# Fitting a minibinder to a FeoA-like domain

An exposed beta strand poses a double chemical problem. Its backbone offers hydrogen bonds only to a well-aligned partner, while the side chains around it mix greasy surface with charge. Here such a strand lies between a helix and a glycine-rich loop, on a ferrous iron transporter FeoA-like domain-containing protein.

The target sequence: MIPLAIASEGETLRIVSIRGGRGIMRRLADLGLVPGSIVKIIKSVGRGPILLEVKGSRIALGRGVCMKVFVEVGS

The starting design, an 80-residue minibinder: EPYLVVPDGEVETADLLRALRPFRGPFADALRPFLRAGPDRVRITMLDEDGDPDEPAVLDRERGDFVNPRAVPASALRRQ

Backbone model:
């Protein structure tokens, strides 16, 4: 598994774990980002936020928090 | 306008596409086709590594890339 921040664009990914306190866990859960969730990186360019697709919604997250979300290629 | 302050929260894709019209660069060029093909709304949430609200994303038209919002005039930040 690898941090979401360094995963490849276009691949379908599954969240395996999230490292951080209850605050980060709650905020990510409100966005649909919990272990077992399927995410897709739409765009990850330069220093800007990472554009994700989660459950049909599109979310832009800063790279810092994306280093705390661990994923693997899903199928 | 020389800057686009990307709104936080749910945004109508039509509104975002309109704001992106004068912008070029790898992010805008990738985002336009996804917005055209996707749902009518997109959610933008800026969180730092602790999960707290972060500074807004600001796209610079001339650079075609994101810039530090603290280096942008305050008046430009309110125009969006």
């Amino acid at each position: 598994m690898i941090p979401l921040a360094i995963a490849s664009e276009g691949e379908t990914l599954r969240i395996v774990s999230i490292r951080g306190g209850r605050g980060i866990m709650r905020r990510l859960a409100d966005l649909g980002l919990v272990p077992g969730s399927i995410v897709k990186i739409i765009k990850s360019v330069g220093r800007g936020p990472i554009l994700l697709e989660v459950k049909g919604s599109r979310i832009a997250l800063g790279r810092g928090v994306c280093m705390k979300v661990f994923v693997e290629v899903g199928s | 306008e020389p800057y686009l302050v990307v709104p936080d929260g749910e945004v109508e894709t039509a509104d975002l596409l309109r704001a992106l019209r004068p912008f070029r660069g790898p992010f805008a060029d990738a985002l336009r086709p996804f917005l055209r093909a996707g749902p009518d709304r997109v959610r933008i949430t800026m969180l730092d590594e602790d999960g707290d609200p972060d500074e807004p994303a600001v796209l610079d038209r001339e650079r075609g890339d994101f810039v530090n919002p603290r280096a942008v005039p305050a008046s430009a930040l309110r125009r969006q």

All structures and binding effects below are computed predictions, not experimental measurements. Every swap is made in the binder, and each design is compared with the best design so far.

## 1. Positions 44 and 48

This design puts tyrosine in place of Ile44, a strand residue resting on target Ala60, and isoleucine in place of Asp48, a loop residue grazing target Val65. The pair is predicted to be deleterious. No reliable binding pose emerges, and neither swap can be blamed alone.

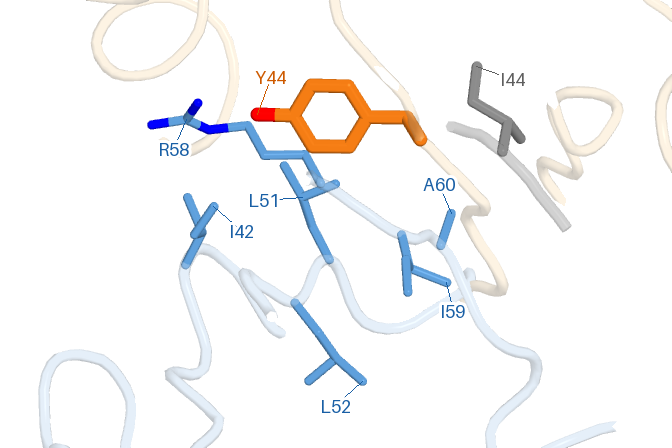
Tyrosine (orange) in place of Ile44 (gray), overlaid on the earlier pose, with target residues including Arg58 and Ala60 in blue. Here and below, any dashes link polar atoms that lie close in one sampled model; the discussion ignores those that don't recur across predictions.

## 2. Position 66

Arginine goes in place of Phe66, whose ring lies against target Gly48 and Pro49. The swap is predicted to be deleterious, and the binder's placement becomes uncertain. A flexible, positive side chain is probably a poor substitute for a flat ring, especially near target Arg47.

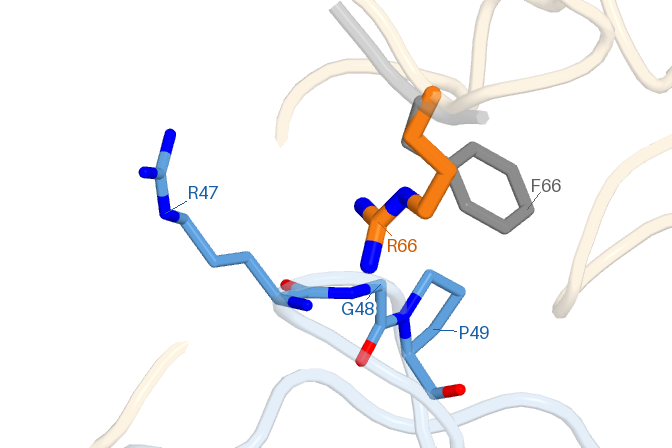
Arginine in place of Phe66, overlaid on the earlier pose beside target Arg47, Gly48 and Pro49.

## 3. Positions 47 and 48

Phenylalanine in place of Leu47 comes with proline in place of Asp48. The leucine sits in a loop against target Arg27 and Val65, while the aspartate only brushes Val65. This design is predicted to be deleterious. Added bulk or a stiffer loop could be responsible, but there is no dependable pose to check.

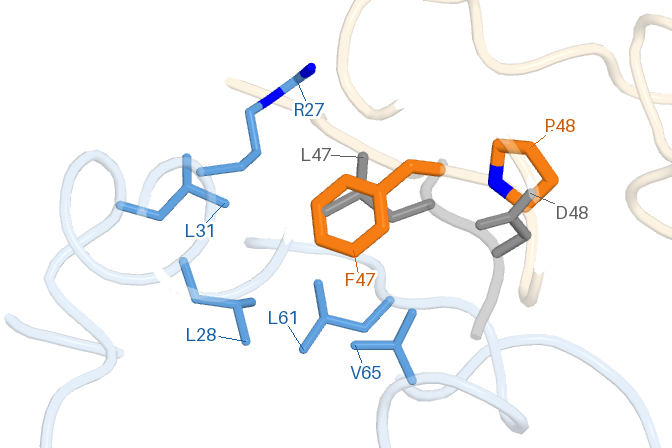
Phenylalanine in place of Leu47 and proline in place of Asp48, near target Arg27 and Val65.

## 4. Positions 43 and 48

Here glutamate stands in place of Arg43, which pairs backbone to backbone with target Arg58, and tyrosine in place of Asp48, at the fringe of target Val65. The combination is predicted to be deleterious. The modelled complex is too uncertain to show whether the charge reversal or the new ring matters more.

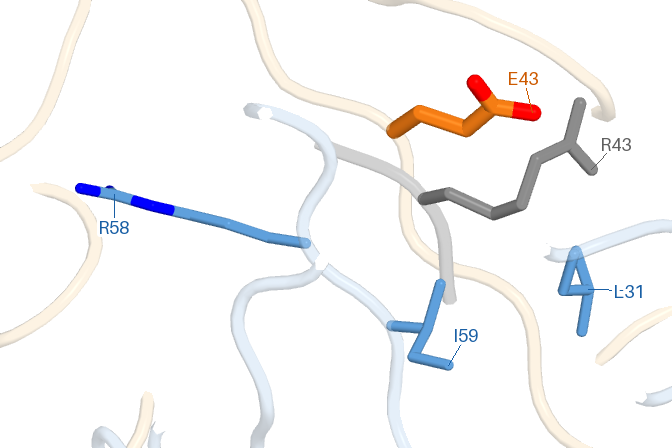
Glutamate in place of Arg43, with target Leu31, Arg58 and Ile59.

## 5. Positions 47 and 53

Isoleucine in place of Leu47 alters the contact with target Arg27 and Val65, and tryptophan in place of Pro53 enlarges a loop residue that just reaches Arg27. Together they are predicted to be deleterious. Without a trustworthy pose the cause stays open, and the start remains the best design so far.

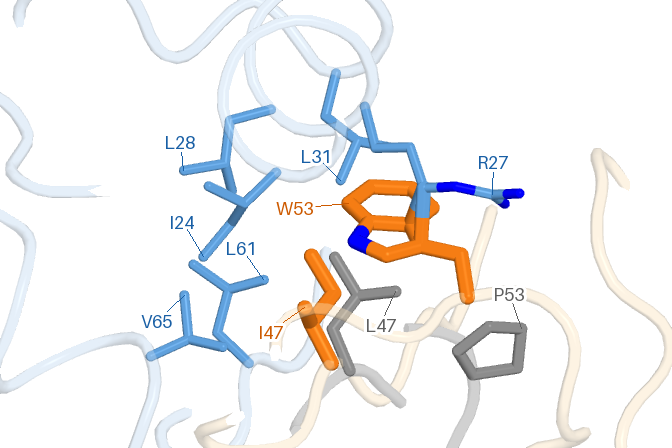
Isoleucine in place of Leu47 and tryptophan in place of Pro53, near target Ile24, Arg27 and Val65.

## 6. Position 33

Glutamate goes in place of Pro33, which sits in the binder's second helix with no lasting target contact. The swap is predicted to be beneficial and is carried forward. Glu33 lies against target Lys43 and forms a salt bridge with it, while binder Ala30 and Thr45 gain contacts with target Val45 and Leu61, respectively. Charge pairing probably helps, and removing a proline may also steady the helix.

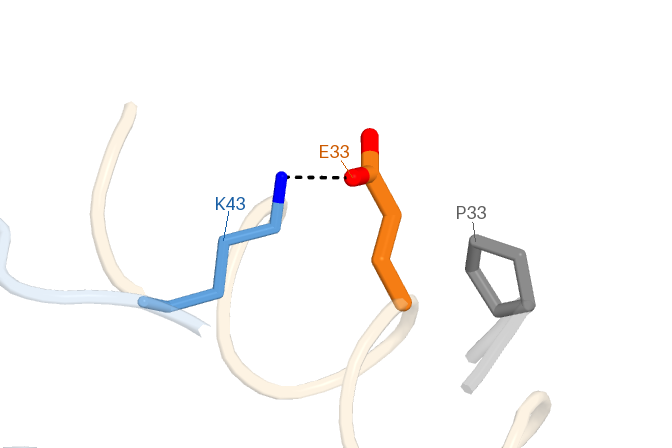
Glutamate in place of Pro33, beside target Lys43.

## 7. Position 34

Next is leucine in place of Phe34. This helix residue nestles among target Ile42, Leu51, Leu52 and Arg58, and its backbone hydrogen-bonds to that arginine. The change is predicted to be strongly deleterious, leaving no credible pose. Leucine is hydrophobic too, but likely cannot span the patch that the ring covers.

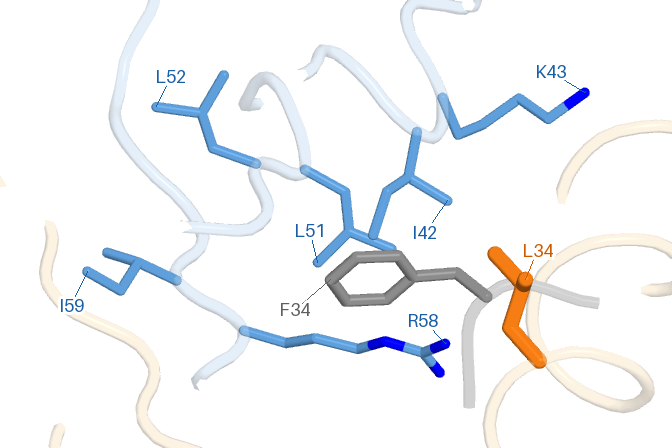
Leucine in place of Phe34, among target Ile42, Leu51, Leu52 and Arg58.

## 8. Proline at position 48

Proline in place of Asp48 now appears alone, where the aspartate skims target Gly64 and Val65. It is predicted to be deleterious, and the binder finds no convincing placement. Such faint original contacts do not explain the loss.

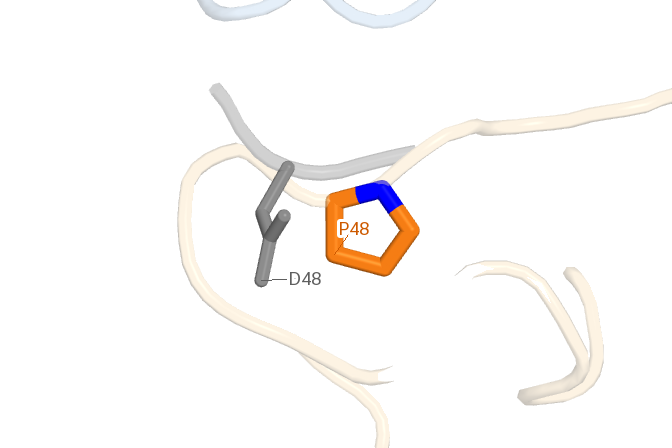
Proline in place of Asp48, with no target residue near enough to show.

## 9. Glutamate at position 48

Glutamate in place of Asp48 keeps the negative charge near target Gly64 and Val65 and adds a methylene group. This swap is predicted to be deleterious, with an unreliable pose. Charge alone seems insufficient, and aspartate's short side chain may help shape the binder's loop.

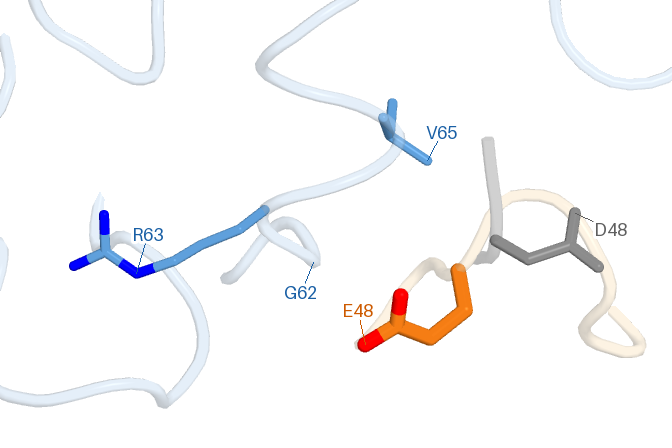
Glutamate in place of Asp48, near target Gly62, Arg63 and Val65.

## 10. Alanine at position 45

This design has alanine in place of Thr45, a strand residue that touches target Leu31 and Leu61 and shares backbone hydrogen bonds with target Ala60 and Gly62. The swap is predicted to be beneficial, and it is kept. Alanine gives up the side-chain packing but preserves the hydrogen bonds. A smaller, unbranched residue may let the paired strands settle together more comfortably.

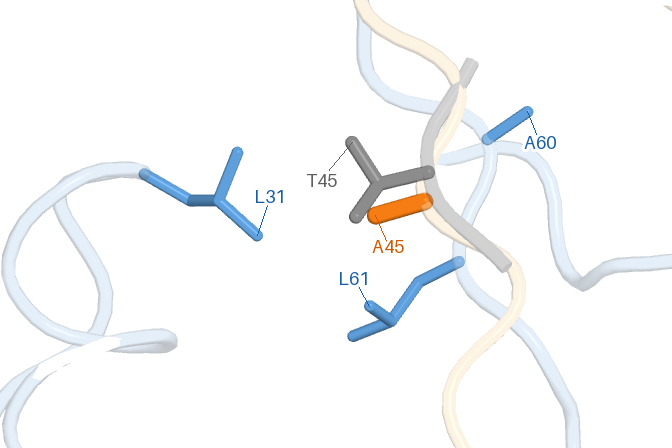
Alanine in place of Thr45, with target Leu31, Ala60 and Leu61.

## 11. Positions 6 and 38

Two loop swaps come together: leucine in place of Val6, which has no consistent target contact, and serine in place of Gly38, which grazes target Arg58. The pair is predicted to be beneficial, so both stay. Leu6 reaches target Pro49 and Ser38 rests on Arg58, although binder Glu49 loses contact with target Lys68. Either new contact could account for the gain.

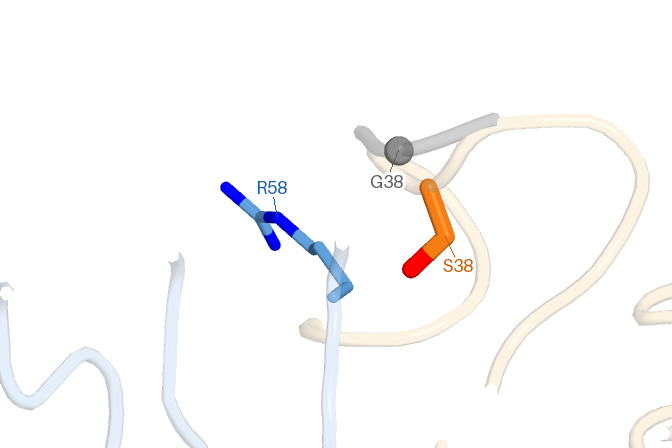
Serine in place of Gly38, beside target Arg58.

## 12. Phenylalanine at position 48

Phenylalanine goes in place of Asp48, which now lightly touches target Ile24. The result is predicted to be strongly deleterious. The ring only skims target Ile24 and Val65. Elsewhere some contacts form, but binder Phe34 leaves target Leu52 and binder Pro39 leaves target Arg58. Losing aspartate may reshape the loop and shift the wider interface.

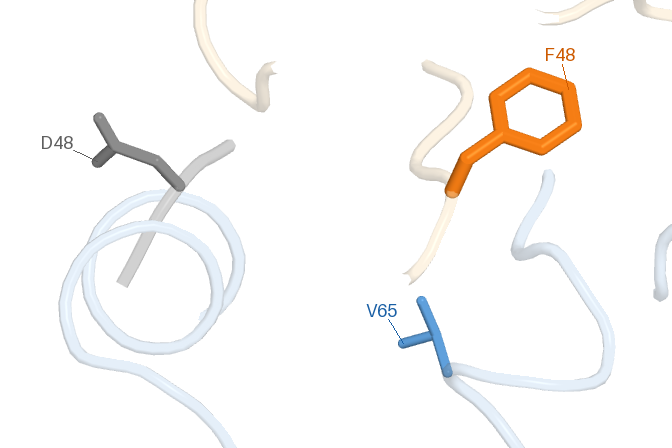
Phenylalanine in place of Asp48 near target Val65, with the old binder overlaid on the new pose.

## 13. Tyrosine at position 66

Tyrosine in place of Phe66 adds a hydroxyl to the ring lying on target Gly48 and Pro49. This is predicted to be beneficial and joins the best design so far. Tyr66 keeps those contacts, leans on target Arg47 and hydrogen-bonds to it through the binder's backbone. Unlike arginine, tyrosine preserves the aromatic face, and it probably fits more of the target loop.

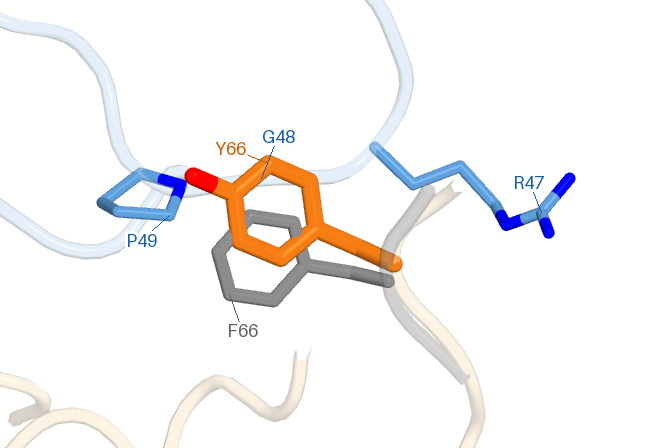
Tyrosine in place of Phe66, against target Arg47, Gly48 and Pro49.

## 14. Position 27

Alanine in place of Phe27 removes a ring that extends from the second helix onto target Val45 and Gly46. The swap is predicted to be roughly neutral and is not kept. Ala27 scarcely reaches Val45, while binder Leu47 and Asp48 gain backbone hydrogen bonds with target Val65. Gains there may offset the lost packing.

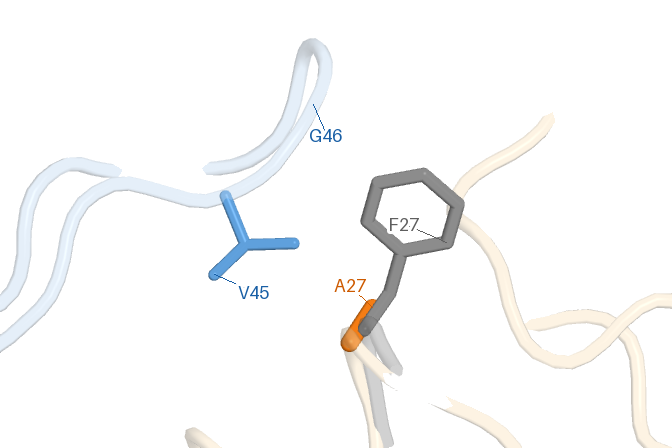
Alanine in place of Phe27, near target Val45 and Gly46.

## 15. Isoleucine at position 45

Here isoleucine sits in place of Ala45, whose backbone pairs with target Ala60 and Gly62. The design is predicted to be strongly deleterious. Ile45 keeps that pairing and presses against target Leu31 and Leu61, but binder Arg43 loses its backbone bond to target Arg58. Bulk here may pry the strands apart farther along, which fits the ranking of alanine first, ahead of both threonine and isoleucine.

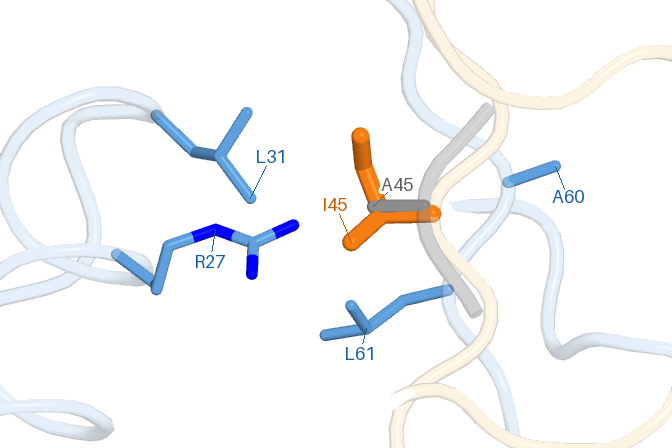
Isoleucine in place of Ala45, with target Arg27, Leu31, Ala60 and Leu61.

## 16. Position 39

Leucine goes in place of Pro39, a loop residue set against target Arg58. The swap is predicted to be deleterious. Leu39 loses that contact and merely brushes target Gly56. Proline's rigid ring probably holds the loop against the arginine.

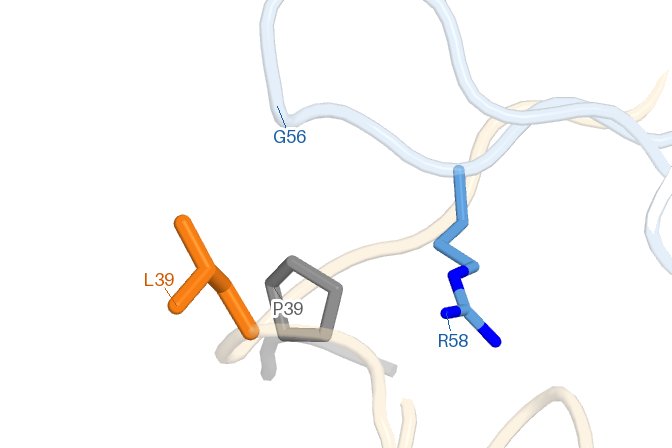
Leucine in place of Pro39, near target Gly56 and Arg58.

## What this target wants

The best design overall is design 13, which carries Leu6, Glu33, Ser38, Ala45 and Tyr66. It is predicted to be far better than the start, with a confidently modelled interface.

Its sequence: EPYLVLPDGEVETADLLRALRPFRGPFADALREFLRASPDRVRIAMLDEDGDPDEPAVLDRERGDYVNPRAVPASALRRQ

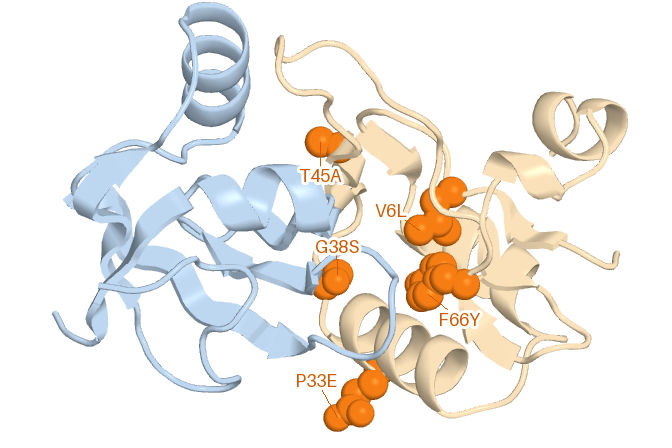
The final complex, with the target pale blue, the binder pale orange and side chains that differ from the start as orange spheres.

The predictions favor a binder strand, at positions 43 to 45, that pairs with the backbone of target Arg58, Ala60 and Gly62, with a small side chain at 45. From the binder's helix, they favor an aromatic ring at 34 for the patch around target Leu51 and Leu52, and an acidic residue at 33 facing target Lys43. Binder position 66 does best with tyrosine against the target's Arg47 to Pro49 loop. Binder Leu6 and Ser38 are supported only as a pair, and the ring at 27 appears dispensable.

The same predictions argue against bulk at binder position 45, leucine at 34 or 39, and arginine at 66. They also favor keeping Asp48: it hardly meets the target, yet every replacement tried fares worse.